Nanobody replacements against a Chlorobiaceae ASCH domain

The surface this nanobody covers, on an ASCH domain-containing protein from Chlorobiaceae, comprises a short strand, the loop after it, and neighbouring patches of helix and loop. CDR3 lies along the strand, with CDR2 against the helices. All structures and binding effects here are computed, not measured, and may be mistaken.

Target sequence: MDFSEFVLAFHEQIKVGSIFRNPKKGDSTVMSVKNGKVRYKREESNFYISIEVLYQAYSTFIGRKMSTKDLKAYKPEIFDQNGTPPGHGCNTTFLLCVLVEMNLARSIEGKGVSGDPFFVIIDSY

Starting nanobody: EVQLLESGGGLVQAGDSLRLSCAASGRTSSIKTMGWFRQAPGKEREFVAAIRLRRGSTYYADSVKGRFTISRDNAKNTVYLQMNSLKPEDTAIYYCAAIRAIIVTPDIRDSDIDYWGQGTQVTVSS

Structure prediction before any mutation:
């Protein structure tokens, strides 16, 4: 889908107050969606990611496997807390949760360990 | 403040079918996922099936794939487990489970569950 379709689908399918059970442990809660940005909460911390960045990752990896490791390499300033400037690792799993909820991927796979990171396979259609 | 009430358990013979129901009551609007676990005598409780209530996506344990089907009736706040081709190893107490969060993995654990039912016995004789 294109960006405009993605944004419409996102707003229809990802609601404020939605709670995702993270693949390893804990929850991610959607706290607000405004000005094209999502604020979500994990434990006591808030994180921010734009819908545009969610789309850019989706469109880049469409029809392929996309892991948390791939995302850290793709945009470390968003997804890698060791990046320059530093991003946030939580954004990787949040994006995977969003794609599964939007039915753009079936489920999060992998064990979330070195050599077997969490991943999805993004449906092309 | 969510209550889960299972029904439909019983004694059947191998090869038979059985349908379990789980009705949710109380503050049900907070529930995003419902499912079933089971516990055989002397074993740990294990995942059987789950359904995301809004999207209808389903997850199954490998041991029941192709034989069991989970479904929902959101108007009644009820989920069903259709169990076909039952085997003696399916003998267990079946627990309804409810989760306030959206489940995004096929690996659903006891620790993910927010509310449990009391359980209903299913016994499959040879």
């Amino acid at each position: 889908m294109d960006f405009s379709e993605f944004v419409l689908a996102f707003h229809e399918q990802i609601k404020v107050g939605s709670i995702f059970r993270n693949p390893k442990k804990g929850d991610s809660t959607v706290m607000s969606v405004k000005n094209g940005k999502v604020r979500y909460k994990r434990e006591e911390s808030n994180f921010y990611i734009s819908i545009e960045v969610l789309y850019q990752a989706y469109s880049t990896f469409i029809g392929r496997k996309m892991s948390t490791k791939d995302l850290k390499a793709y945009k470390p300033e968003i997804f890698d807390q060791n990046g320059t400037p530093p991003g946030h690792g939580c954004n990787t799993t949040f994006l995977l949760c969003v794609l599964v909820e939007m039915n753009l991927a079936r489920s999060i796979e992998g064990k979330g360990v070195s050599g077997d990171p969490f991943f999805v396979i993004i449906d092309s259609y | 403040e969510v209550q889960l009430l299972e029904s439909g358990g019983g004694l059947v013979q191998a090869g038979d079918s059985l349908r379990l129901s789980c009705a949710a009551s109380g503050r049900t609007s907070s529930i995003k996922t419902m499912g079933w676990f089971r516990q055989a005598p002397g074993k740990e409780r294990e995942f059987v099936a789950a359904i995301r209530l809004r999207r209808g996506s389903t997850y199954y344990a490998d041991s029941v794939k192709g034989r069991f089907t989970i479904s929902r009736d959101n108007a009644k706040n009820t989920v069903y487990l259709q169990m076909n081709s039952l085997k003696p190893e399916d003998t267990a107490i079946y627990y309804c489970a409810a989760i306030r969060a959206i489940i995004v993995t096929p690996d659903i654990r006891d620790s993910d569950i927010d509310y449990w039912g009391q359980g209903t016995q299913v016994t499959v004789s040879s």

Numbering is sequential along each chain, with no antibody scheme. Replaced residues are always the nanobody's, and each round is compared with the working design, the best so far.

We begin with Arg52→Tyr/Ala101→Gln. Arg52 in CDR2 contacts target Val100 and forms a salt bridge with Glu101, while Ala101 in CDR3 rests on target Ile19 and Arg21. The pair is predicted to be harmless but no gain, so the working design stays. Tyrosine hydrogen-bonds to target Glu101, perhaps compensating for the salt bridge, and glutamine keeps alanine's packing while reaching target Asp27.

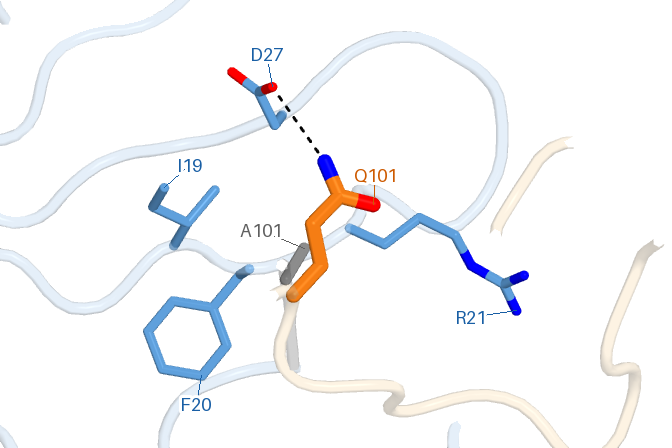
Ala101→Gln beside target Ile19, Phe20, Arg21 and Asp27, with the old side chain gray, the new one orange and the target blue. Dashes in these pictures mark polar contacts in a single prediction; the text goes by what most predictions agree on, which may be fewer bonds.

Thr58→Asp/Tyr59→Gly alters two CDR2 residues that only graze the target near its Arg106. Predicted affinity is about the same, and neither is kept. The new residues make no lasting contact, and nanobody Arg52 loses its salt bridge, suggesting some slack on this side.

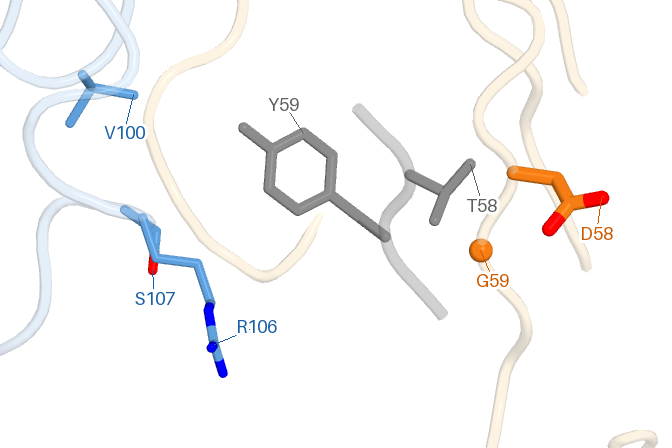
Thr58→Asp/Tyr59→Gly near target Val100, Arg106 and Ser107.

Arg52→Tyr/Arg109→Glu removes the arginine paired with target Glu101 and a CDR3 arginine that hydrogen-bonds to the backbone of target Lys24. The variant ranks far worse, with no reliable placement on the target. Since Tyr52 was tolerated before, suspicion falls on Glu109, which cannot donate a hydrogen bond to a backbone carbonyl.

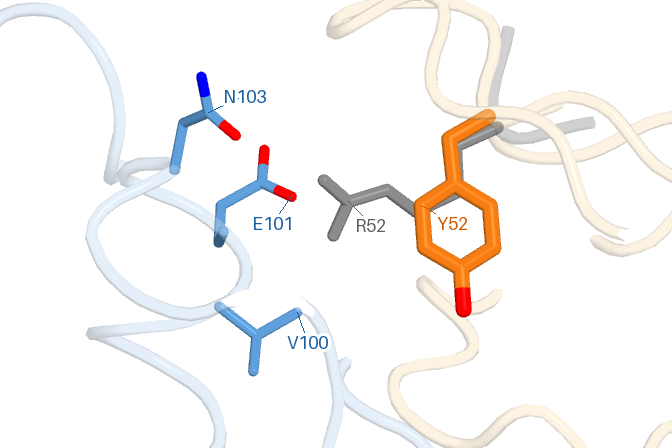
Arg52→Tyr beside target Val100, Glu101 and Asn103.

Next comes Arg54→Asn/Ile103→Tyr. Arg54 in CDR2 bonds to the backbone of target Glu12 and Gln13, close to the like-charged Lys15, and Ile103 in CDR3 leans on target Arg21. This design badly underperforms in silico. Neither newcomer holds a steady contact. Tyrosine may fit poorly against the arginine, but the two effects cannot be separated.

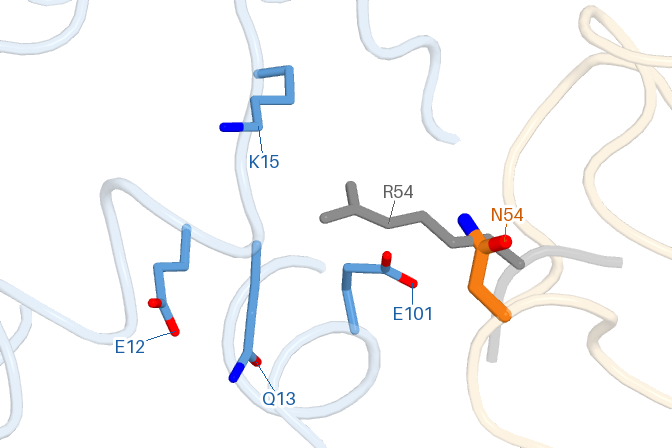
Arg54→Asn near target Glu12, Gln13, Lys15 and Glu101.

In Val104→Lys/Pro106→Tyr, the CDR3 valine sits among target Cys97, Val100 and Ile108, pairing backbones with the last, and the proline lies against target Glu109. By the model, the result is much less likely to bind. No convincing complex emerges, plausibly because a long, charged lysine does not suit that hydrophobic patch, though tyrosine may contribute.

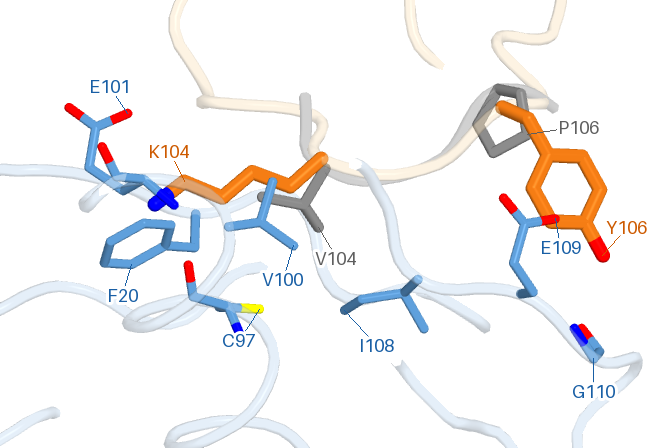
Val104→Lys/Pro106→Tyr laid onto the earlier design's pose, near target Cys97, Val100, Ile108 and Glu109.

Ile99→Asp/Asp112→Glu concerns target Arg21, which Ile99 just brushes and Asp112 holds through packing and a backbone hydrogen bond. The ranking hardly moves, and the working design stands. Asp99 gains a salt bridge to the arginine and Glu112 preserves the old contacts, but nanobody Ile103 and Thr105 lose their packing, which may cancel the gain.

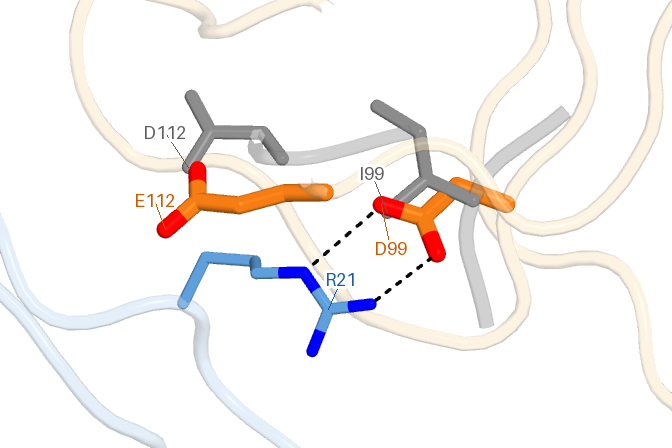
Ile99→Asp/Asp112→Glu around target Arg21.

Arg100→Met/Ala101→Tyr changes an arginine that skims target Ile19 and the alanine lying on target Ile19 and Arg21. It is predicted to be very harmful, and the binding mode becomes uncertain. An aromatic ring may be too bulky against the strand, or Arg100 may help shape CDR3.

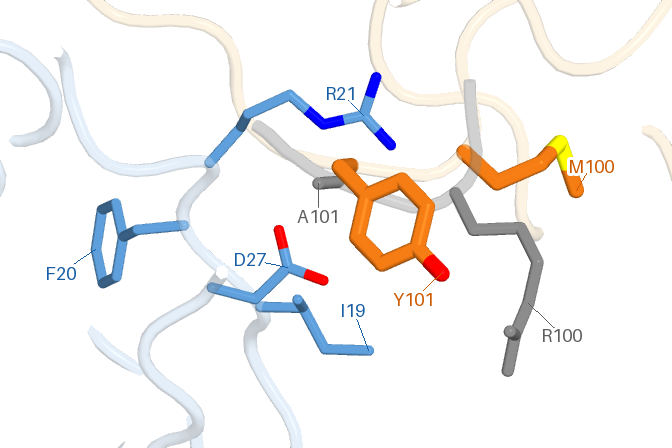
Arg100→Met/Ala101→Tyr beside target Ile19, Phe20, Arg21 and Asp27.

Ala101→Ser/Arg109→Lys revisits that alanine and the arginine bonded to target Lys24. Predicted affinity is far lower, with no dependable pose to inspect. Both replacements are chemically mild, so the cause is unclear. This is another loss involving Arg109, however, hinting that its guanidinium group matters beyond its charge.

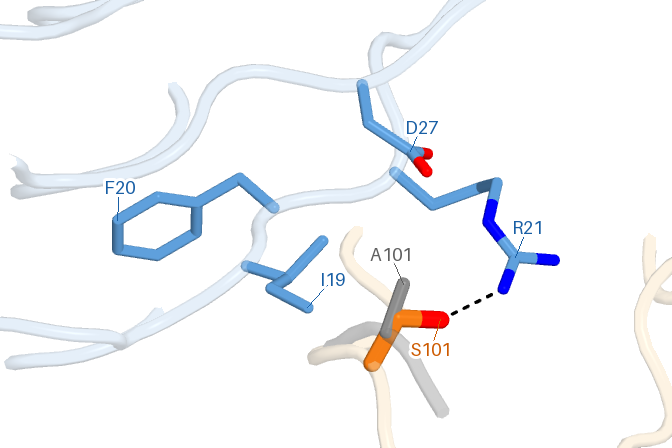
Ala101→Ser beside target Ile19, Phe20, Arg21 and Asp27.

Arg54→Leu/Asp114→Asn gives up the bonds to target Glu12 and Gln13 and a CDR3 salt bridge to target Arg21. The variant performs about equally in silico and is set aside. Leucine only grazes target Glu101 and asparagine has no steady partner, but nanobody residues 57 to 59 gain hydrogen bonds to target Asn103 and Arg106, possibly making up the difference.

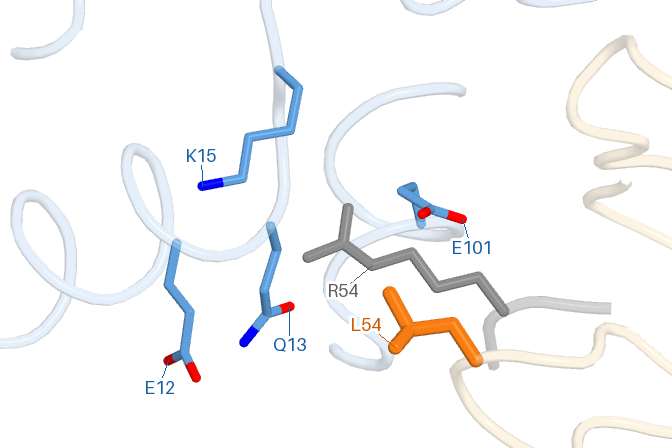
Arg54→Leu near target Glu12, Gln13, Lys15 and Glu101.

Ala101→Asn changes only the alanine on target Ile19 and Arg21. It ranks worse. Asparagine bonds to target Asp27, as glutamine did, but no longer packs on Arg21, whose salt bridge shifts from nanobody Asp114 to Asp112. Packing on the arginine seems worth more here than an added hydrogen bond.

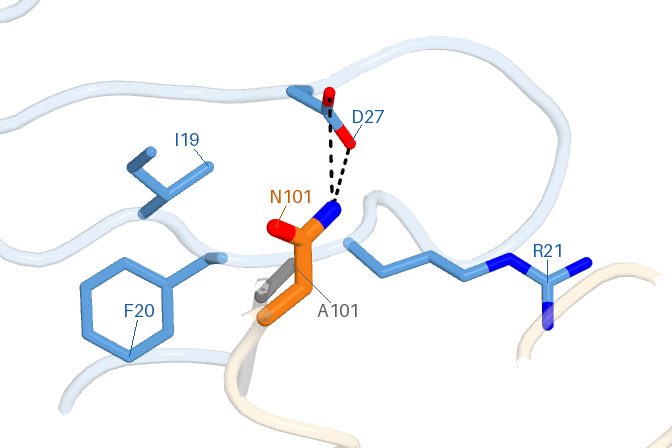
Ala101→Asn beside target Ile19, Phe20, Arg21 and Asp27.

Ile102→Trp/Pro106→Lys replaces the proline beside target Glu109 and a central CDR3 isoleucine, which pairs its backbone with target Ile19 and Arg21 and packs on Phe20 and Glu101. The model finds binding much less likely and cannot settle on a complex. Tryptophan could pry the paired backbones apart, although losing proline may also matter.

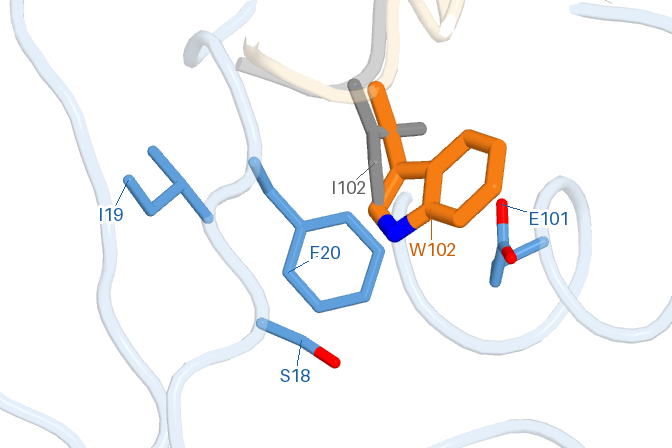
Ile102→Trp among target Ser18, Ile19, Phe20 and Glu101.

Ile102→Leu/Asp112→Glu changes the same isoleucine, along with the aspartate on target Arg21. The design ranks far worse and lacks a trustworthy pose. Glu112 was tolerated earlier, so leucine is the likelier cause. Isoleucine's β-branch favors an extended backbone, and its exact shape may be needed against target Phe20.

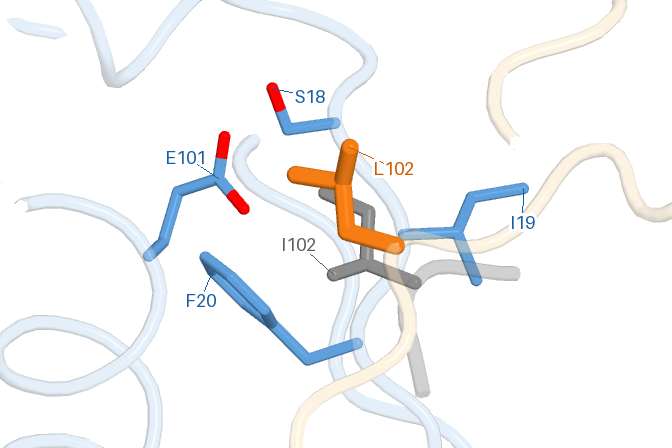
Ile102→Leu among target Ser18, Ile19, Phe20 and Glu101.

Arg54→Lys/Asp112→Tyr exchanges the residues touching target Gln13 and Arg21, respectively. Predicted affinity is essentially unchanged, so nothing carries forward. Lysine finds no stable contact, while nanobody Arg55 gains a salt bridge to target Glu101. Tyrosine retains the packing and backbone bond to Arg21, suggesting that position 112 needs no negative charge.

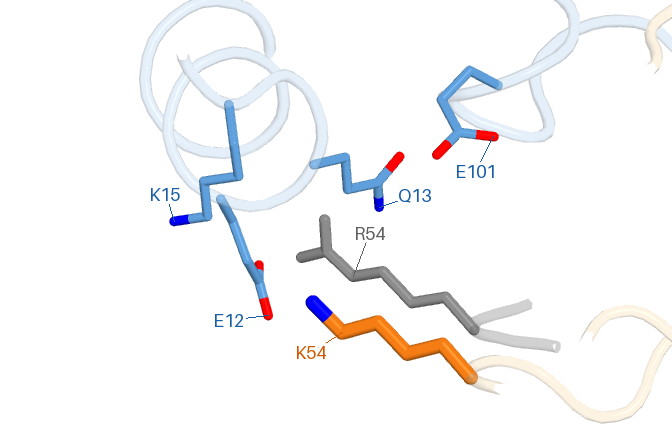
Arg54→Lys near target Glu12, Gln13, Lys15 and Glu101.

Thr105→Ser removes a methyl group from a CDR3 residue that packs on target Pro23. It is predicted to be helpful and becomes the working design. Serine only lightly touches target Ser107 and Ile108, and nanobody Arg55 now packs on target Glu101. These contacts do not clearly explain the gain; the smaller residue may let the loop settle.

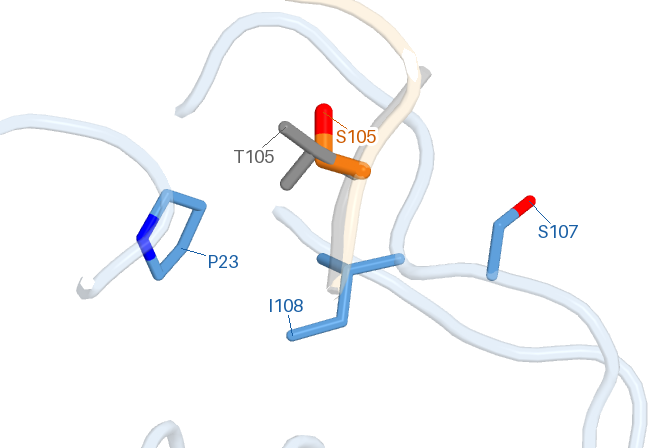
Thr105→Ser near target Pro23, Ser107 and Ile108.

On that background comes Arg54→Ser/Val104→Thr. Arg54 now contacts target Gln13 and Glu101, and Val104 still sits on target Cys97, Val100 and Ile108. The variant ranks about level and is not adopted. Serine hydrogen-bonds to target Glu101, while threonine keeps all of valine's contacts, presumably because it has the same branched shape.

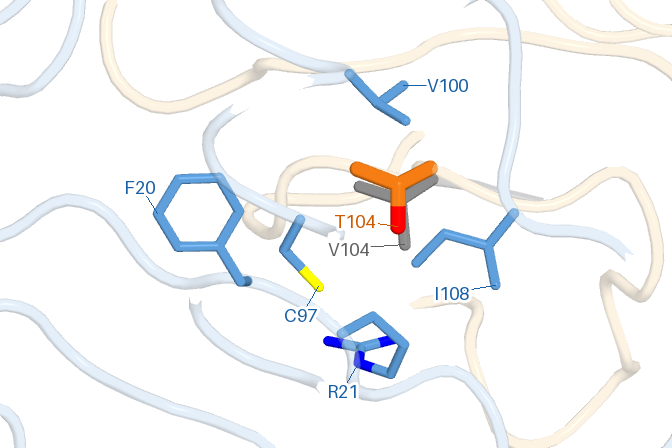
Val104→Thr among target Phe20, Arg21, Cys97, Val100 and Ile108.

Val104→Thr/Asp112→Phe changes the valine in that hydrophobic patch and the aspartate against target Arg21. It outperforms the working design in silico, and both replacements are kept. Each preserves its predecessor's contacts. Nanobody Arg55 adds bonds to target Glu101 and Asn103, and Arg109 to the Pro23 backbone, while Arg52 loses hold of target Val100 and Asn103. A phenyl ring may pack well on arginine, but neither replacement can be credited alone.

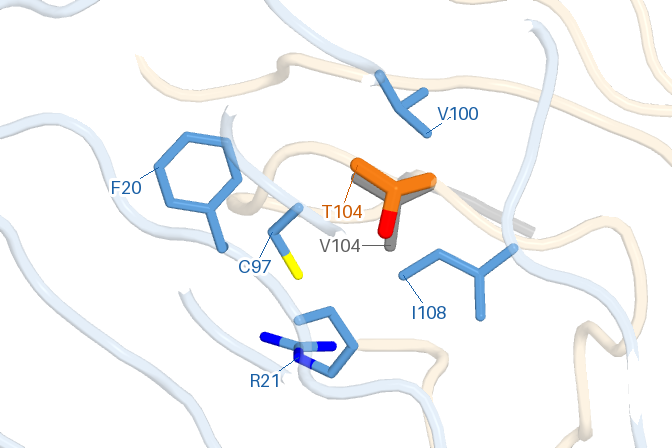
Val104→Thr shown with target Phe20, Arg21, Cys97, Val100 and Ile108.

Pro106→Asp/Ser111→Ala involves a proline now only skimming target residues 107 to 109 and a serine with no steady contact. Predicted affinity is higher, and the pair joins the working design. Neither new residue engages the target much, but nanobody Asp107 gains a salt bridge to target Lys111, so the benefit may come indirectly from a repositioned loop.

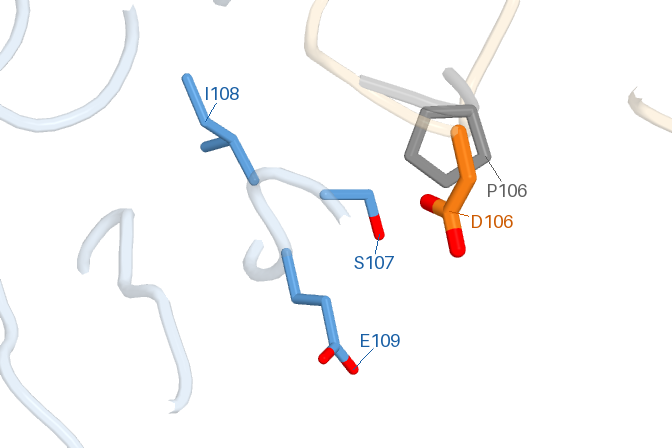
Pro106→Asp near target Ser107, Ile108 and Glu109.

Thr104→Val/Ser105→Asp restores valine where threonine packs on target Phe20, Cys97, Val100 and Ile108, and replaces the serine grazing target Ser107 and Ile108. The combination is predicted to be very harmful, leaves no credible pose and is dropped. Valine served in earlier designs, so aspartate is the stronger suspect, perhaps because a charge sits poorly beside this hydrophobic patch.

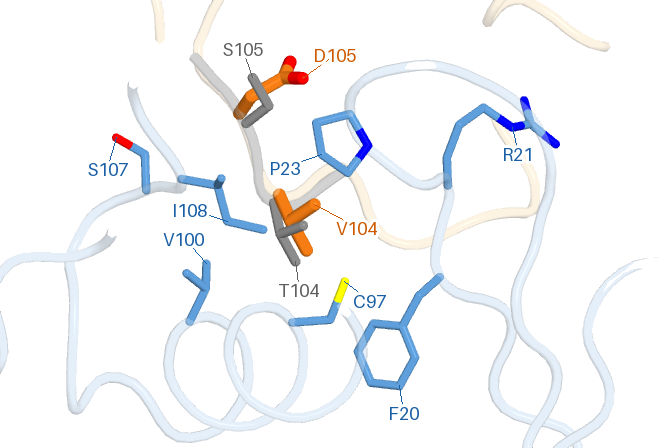
Thr104→Val/Ser105→Asp near target Phe20, Pro23, Cys97, Val100, Ser107 and Ile108.

The best design overall carries Val104→Thr/Thr105→Ser/Pro106→Asp/Ser111→Ala/Asp112→Phe, all in CDR3. It ranks far better than the start, and its interface is predicted with confidence.

Final nanobody: EVQLLESGGGLVQAGDSLRLSCAASGRTSSIKTMGWFRQAPGKEREFVAAIRLRRGSTYYADSVKGRFTISRDNAKNTVYLQMNSLKPEDTAIYYCAAIRAIITSDDIRDAFIDYWGQGTQVTVSS

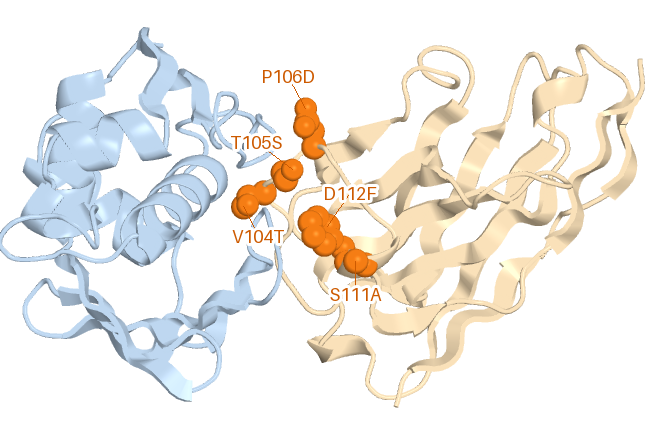
The final complex, with the target pale blue, the nanobody pale orange and the side chains that differ from the start as orange spheres.

The predictions favor a CDR3 that pairs its backbone with target Ile19, Arg21 and Ile108. On the nanobody, that means isoleucine at 102 against target Phe20 and a small β-branched residue at 104 in the hydrophobic patch. Ala101, Ile103 and Phe112 pack around target Arg21, and serine is preferred at 105. Around this core, Arg109 bonds to the target loop's backbone, Arg52 and Arg55 meet target Glu101, and Asp107 and Asp114 pair with target Lys111 and Arg21. Nanobody positions 54, 58 and 59 appear more forgiving.

Asparagine at nanobody position 101 is disfavored on its own. With less certainty, since they come from paired replacements, the predictions also argue against aromatic bulk at 101 to 103, leucine at 102, charge at 104 or 105, and giving up Arg109.